The starting design was a 64-residue minibinder that laid two helices and their connecting loop against its target, a four helix bundle protein from Bacteroidota. All structures and binding effects described here were computed, not measured.

Target sequence: MSVYSKNFKHQLIWQKSLELVQEIYALTRQLDITKQKNLITQLRNNVDALHSNIALSLIKIYSNSYNDIILQSLDLCDNLRAQILLLLKDQYITEIIANDKLEKINTIYQALYELLKEKNLPYAN

Starting binder sequence: MSSLSDERKRLLFKRNSEKAFEELLEFRDRNADDDDNEDVTVAAIALVKPISEPLKKFILALDE

Structure prediction before any mutation:
């Protein structure tokens, strides 16, 4: 894959993660902070970290740490999914809202996973 | 509240994020030889934060 295609893929993923920041902050703004402070804080911190790690992966694209940054980003997606499912389980959000957020997280997850596969494929790189 | 005003703000954030991505590319190119330096890592994270902060403030303020 060319450097131009790799930069474009990182740009798209980074843009999607910024949109996810917007979605998580809008969602958590609707929650009762007096009852859900820990989960609101975790969601906001994790999505902020995801957005920052995706930018960091671009900066470190030629570094030995690149794969680890992508793996950390995949773990953040897993944590975000788990936190959305906790809100659903405790009935603080509807199933429609939860599935919408889960689909957006999964889109980023799959794109990150494809970046990891491309870096680790010696023939294609 | 007008949905056109909100849509115009969303388009502005999108355009600003595209410009910010170009700044990330320049930062990478300037720091390619120092990519394992902890100061470079900290600076890269600090570069991203001002990009998202106006969006977060806008979202948190939409109830007004």
């Amino acid at each position: 894959m060319s450097v131009y295609s790799k930069n474009f893929k990182h740009q798209l993923i980074w843009q999607k993660s910024l949109e996810l920041v917007q979605e998580i902050y809008a969602l958590t703004r609707q929650l009762d902070i007096t009852k859900q402070k820990n989960l609101i804080t975790q969601l906001r911190n994790n999505v902020d970290a995801l957005h920052s790690n995706i930018a960091l992966s671009l900066i470190k694209i030629y570094s030995n740490s690149y794969n680890d940054i992508i793996l950390q980003s995949l773990d953040l997606c897993d944590n975000l999914r788990a936190q959305i499912l906790l809100l659903l389980k405790d009935q603080y959000i509807t199933e429609i809202i939860a599935n919408d957020k889960l689909e957006k997280i999964n889109t980023i997850y799959q794109a990150l996973y494809e970046l990891l596969k491309e870096k680790n494929l010696p023939y294609a790189n | 509240m007008s949905s056109l005003s909100d849509e115009r703000k969303r388009l502005l954030f999108k355009r600003n994020s595209e410009k910010a991505f170009e700044e990330l590319l320049e930062f990478r190119d300037r720091n390619a030889d120092d990519d394992d330096n902890e100061d470079v890592t900290v600076a890269a994270i600090a570069l991203v934060k001002p990009i998202s902060e106006p969006l977060k403030k806008f979202i948190l303020a939409l109830d007004e």

The binder's first helix set F21, L24, L25 and F27 against a largely hydrophobic patch formed by target W14, A55, L58 and I59. Its loop reached target K60 and S63, and its second helix ran out toward target Y25 and R29. Mutated positions below always belong to the binder.

Round 1 changed S to I at position 17, F to Y at 21, L to E at 24 and D to Q at 35. One would expect this variant to bind far more weakly than the starting design, which remained the parent sequence. No reliable pose emerged. Binder F21 and L24 had both rested on target W14, so adding a hydroxyl and a charge there may have been costly.

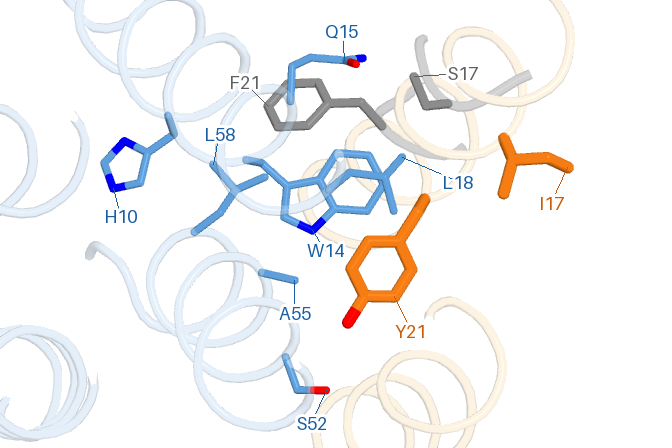
Positions 21 (F to Y) and 17 (S to I) overlaid on the earlier pose near target H10, W14, Q15 and L58, with old side chains gray, new ones orange and target residues blue. Throughout, dashed lines are the polar contacts of just the one model drawn; some don't hold up in repeat predictions, and the text doesn't count them.

Round 2 changed S to N at position 17, F to V at 27, D to N at 35 and S to G at 52. With these in place, predicted binding stayed about level, and the parent sequence was kept. Binder N17 traded a hydrogen bond to target Q15 for one to H51, and binder V27 still reached target I59. In the loop, N35 added hydrogen bonds to the target backbone, without evident benefit.

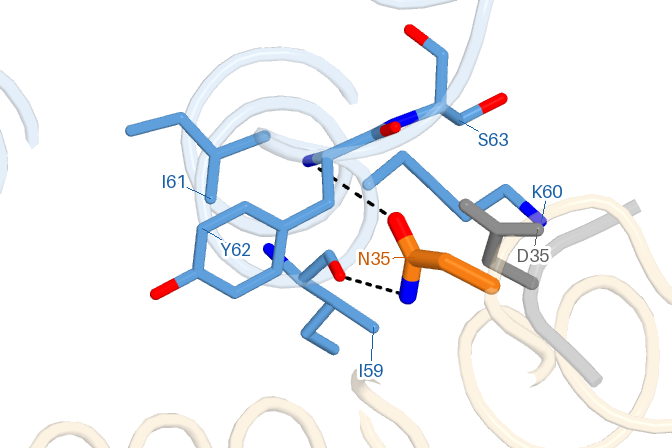
D to N at position 35, with target I59, K60, Y62 and S63.

Round 3 changed A to M at position 44 and K to A at 56, both in the second helix. The predicted effect was weaker binding, and the pair was dropped. The pose was uncertain, but alanine could not replace binder K56, which had lain along target V21 and Y25 and formed a salt bridge with D48. Methionine may also have crowded target I59.

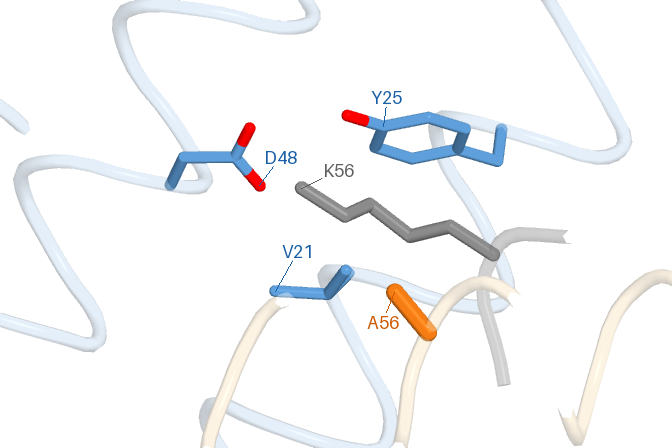
K to A at position 56, with target V21, Y25 and D48.

Round 4 changed A to Y at position 20, R to Y at 28, D to K at 35 and K to I at 56. The variant showed much poorer predicted binding and was discarded. Its placement was unresolved. It had given up the side chains behind binder R28's hydrogen bond to target N7 and binder K56's salt bridge, either of which could have mattered.

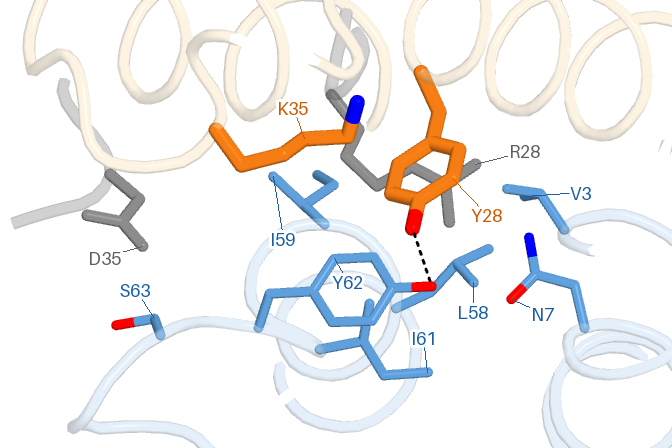
R to Y at position 28 and D to K at 35, with target N7, L58, I59 and S63.

Round 5 changed D to E at position 36, V to Y at 48, K to I at 56 and L to E at 62. In sum, it was a predicted setback and was not kept. No dependable pose was found. Binder V48 had sat against target A55, where a tyrosine ring might not fit, and the lysine was again missing.

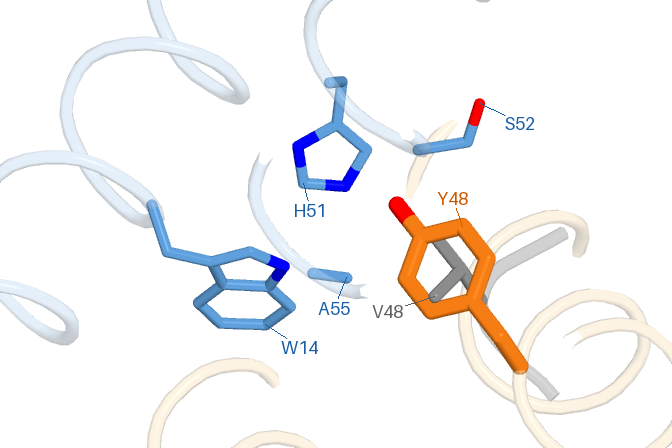
V to Y at position 48, with target W14, H51, S52 and A55.

Round 6 changed F to Y at position 27, D to N at 35, D to E at 36 and I to F at 51. Per the model, these probably impaired recognition, so the parent sequence stood. The pose was again unsettled. Binder N35 had been tolerated earlier, so suspicion fell on the larger side chains near target I59 and W14, or on lengthening binder D36, which had hydrogen-bonded to target S63.

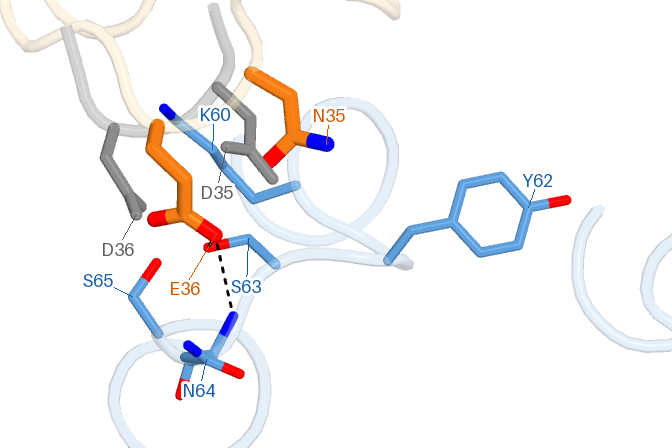
D to N at position 35 and D to E at 36, with target K60, Y62 and S63.

Round 7 changed K to R at position 19, D to I at 35, K to R at 56 and L to V at 62. One would expect about the same binding, and none was carried forward. Binder I35 kept the loop's backbone hydrogen bond to target K60 and added packing against I59 and K60. Binder R56 hydrogen-bonded to target Y25 but lost the salt bridge, so gain and loss may have cancelled.

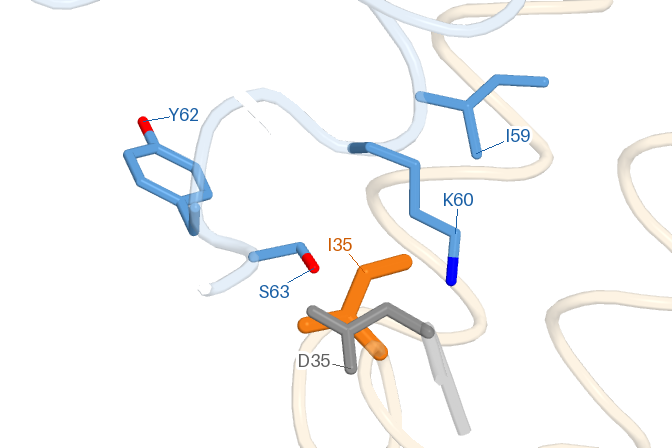
D to I at position 35, with target I59, K60, Y62 and S63.

Round 8 changed I to V at position 59 and D to L at 63, near the binder's C-terminus. The binder was predicted to hold much as before, and the parent sequence stayed. Both new residues touched only target Q22, giving up the links to R29. New contacts elsewhere, including binder L55 on target W14, may have compensated.

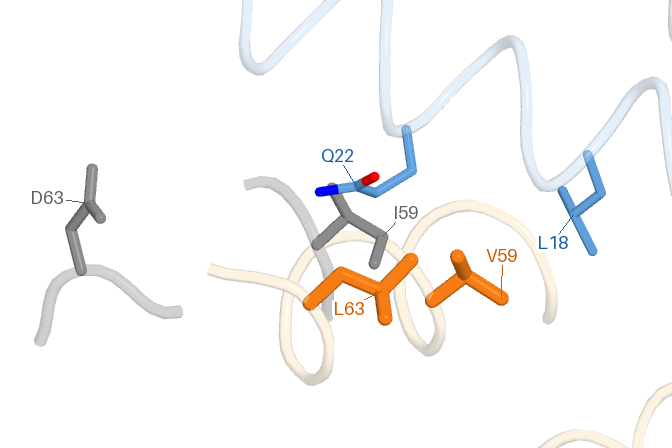
I to V at position 59 and D to L at 63 near target L18 and Q22, with the old binder overlaid on the new pose.

Round 9 changed K to G at position 56 and L to E at 62. Binding was expected to weaken, and both were rejected. No trustworthy pose resulted. Binder L62 had only grazed target R29, making glycine the likelier cause, since it removed the lysine's contacts and tends to destabilize helices.

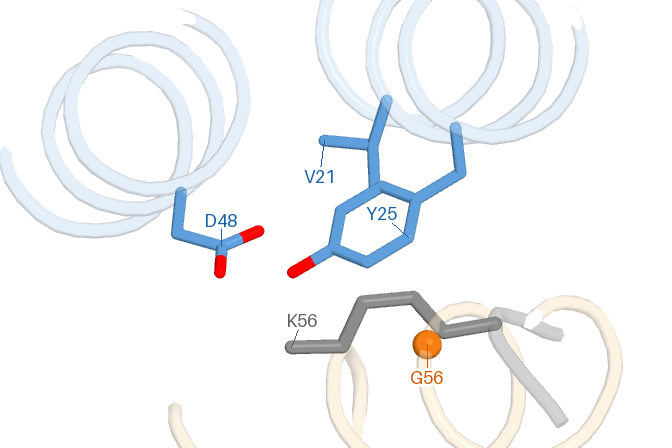
K to G at position 56, with target V21, Y25 and D48.

Round 10 changed S to L at position 17 and V to Y at 48. This variant showed far poorer predicted binding and was set aside. It had no clear pose. As in round 1, a hydrophobic residue at 17 forfeited the hydrogen bond to target Q15, though tyrosine beside target A55 was equally suspect.

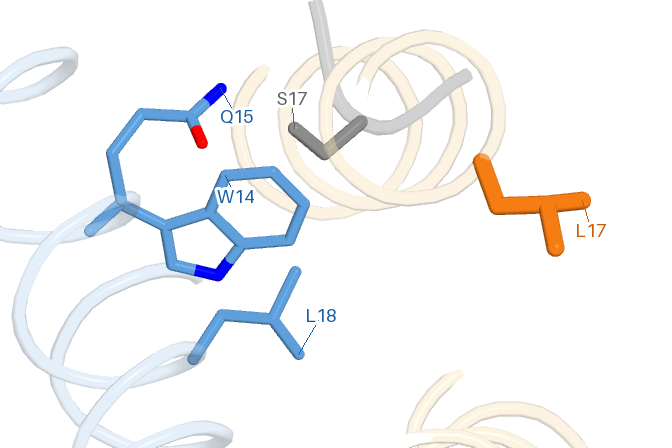
S to L at position 17, overlaid on the earlier pose near target W14, Q15 and L18.

Round 11 changed L to S at position 24 and D to I at 35. The prediction amounted to a large improvement, and this became the parent sequence. Binder S24 still touched target W14 and I59 but no longer A55, while binder I35 packed as in round 7. Binder S17 gained a hydrogen bond to target W14, and binder R28 one to the backbone of target L58. The smaller serine may have let the first helix settle better, but neither mutation was tested alone.

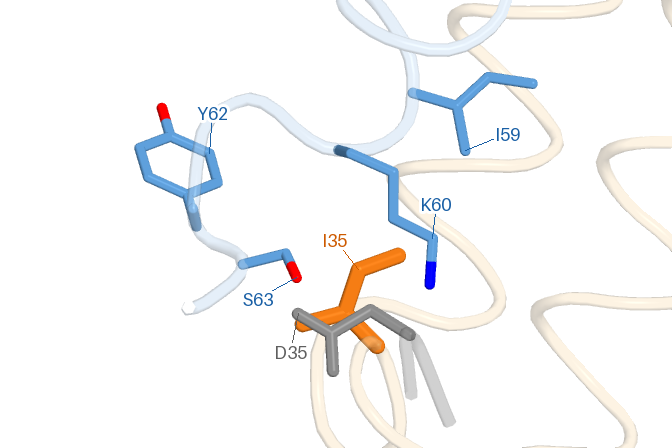
D to I at position 35, beside target I59, K60, Y62 and S63.

Round 12 changed A to S at position 20 and L to I at 62. By the model's account, recognition was probably badly impaired, and neither was retained. No convincing pose formed. Binder A20 had come to rest on target W14, where a hydroxyl might be unwelcome, but the contacts did not explain so large a loss.

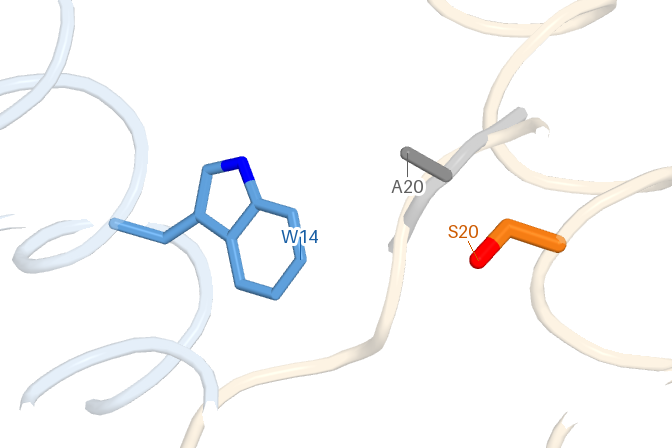
A to S at position 20, overlaid on the earlier pose beside target W14.

Round 13 changed F to L at position 13, A to K at 32, L to R at 47 and I to V at 59. One would expect tighter binding, and all four entered the parent sequence. Binder K32 in the loop gained contact with target Y62, as did binder R28, plausibly because long aliphatic stems suit an aromatic ring. Binder V59 preserved the isoleucine's contacts with target Q22, Y25, A26 and R29, while positions 13 and 47 had little or no target contact.

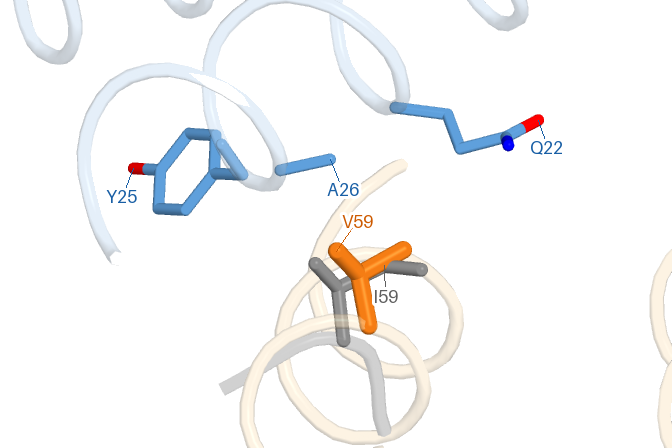
I to V at position 59, with target Q22, Y25 and A26.

Round 14 changed N to S at position 16, S to L at 24, V to I at 59 and L to E at 60. So altered, the binder was predicted to hold far more loosely, and the parent sequence was unchanged. Binder L24 touched more of the target, yet binder S17 lost its hydrogen bond to target W14, consistent with a preference for serine at 24. Binder I59 shifted toward target L18, and both it and binder E60 lost touch with target R29.

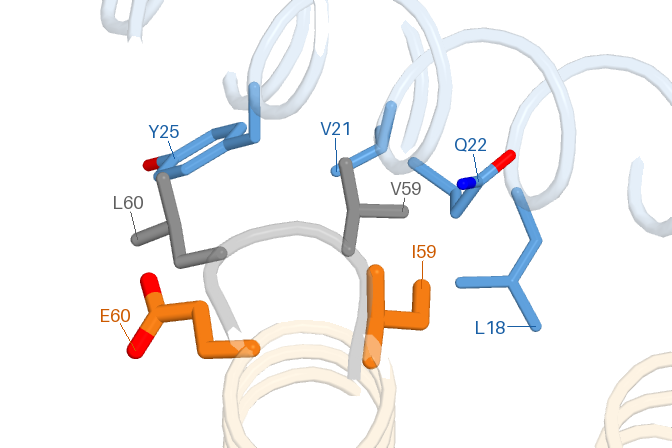
V to I at position 59 and L to E at 60 near target L18, V21, Q22 and Y25, with the old binder overlaid on the new pose.

Round 15 changed E to D at position 18 and K to R at 56. The computed result was much weaker binding, and the pair was dropped. Binder D18 only brushed target Q15. Binder R56 made no lasting contact, losing target V21, Y25 and D48. In round 7 arginine had still reached Y25, which might explain why it was tolerated there.

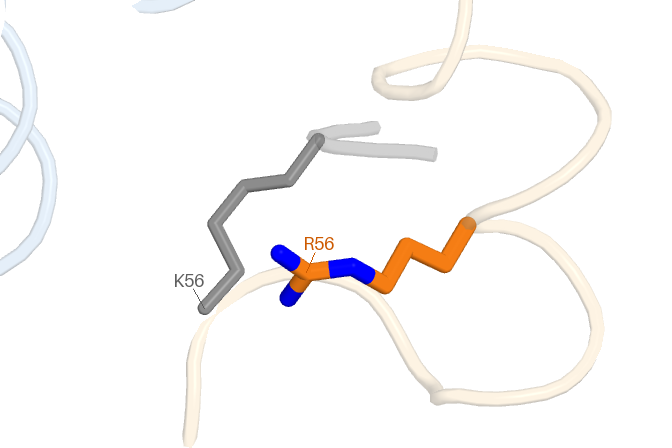
K to R at position 56, with the old binder overlaid on the new pose and no target residue close enough to draw.

Round 16 changed K to Q at position 49 and V to Y at 59. The variant showed far poorer modelled binding and was not adopted. Position 49 had been peripheral. Binder Y59 reached target V21 but lost A26 and the backbone hydrogen bond to R29, and binder S17 and S24 lost their links to target W14, suggesting that the ring's bulk displaced the binder.

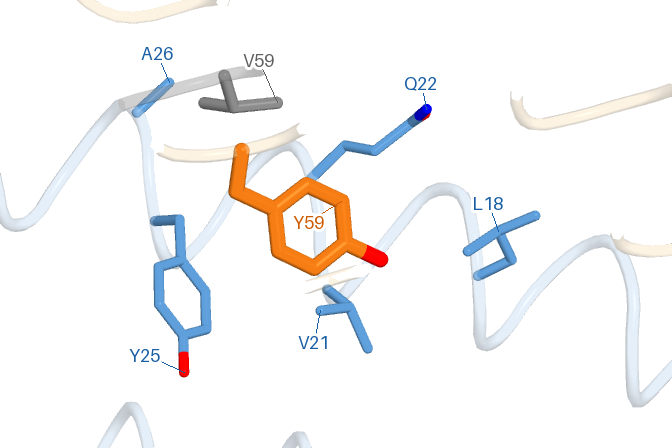
V to Y at position 59, with target V21, Q22, Y25 and A26.

Round 17 changed R to Q at position 28 and E to K at 64. Overall it was a large predicted setback, and both were discarded. No pose could be trusted. Binder E64 had scarcely met the target, whereas binder R28 had spanned target N7, I59 and Y62, a reach that glutamine probably lacked.

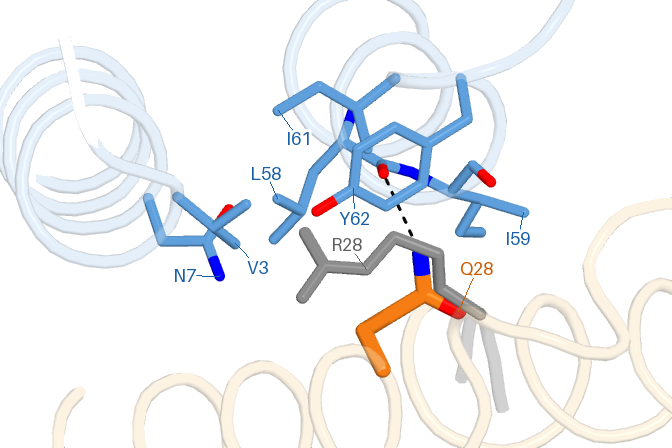
R to Q at position 28, with target N7, I59 and Y62.

The best design came from round 13 and differed from the start at binder L13, S24, K32, I35, R47 and V59. It was predicted to bind far better than the start, with a confidently modelled interface.

Final binder sequence: MSSLSDERKRLLLKRNSEKAFEESLEFRDRNKDDIDNEDVTVAAIARVKPISEPLKKFVLALDE

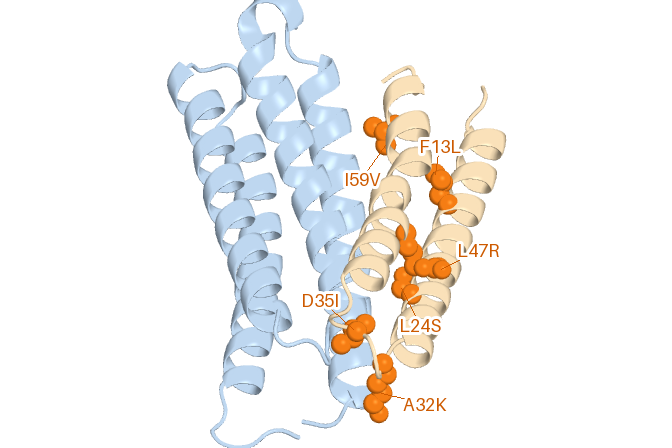
The whole final complex, with the target pale blue, the binder pale orange and side chains that differ from the start as orange spheres.

Mutations always came in groups, so preferences at single positions remained inferences. Around target W14, L58 and I59, the predictions favored binder F21 flanked by small residues, S17, A20 and S24. Toward target K60 and Y62, they favored hydrophobic I35 and the long side chains of binder R28 and K32. On the second helix they favored compact valines at 48 and 59, leucines at 55 and 60 along target L18 to R29, and lysine at 56 to lie on target Y25 and pair with D48. The changes to avoid, by these predictions, were large hydrophobic residues at 17, tyrosine at 48 or 59, glutamate at 24 or 60, and the loss of binder R28 or of the positive charge at 56.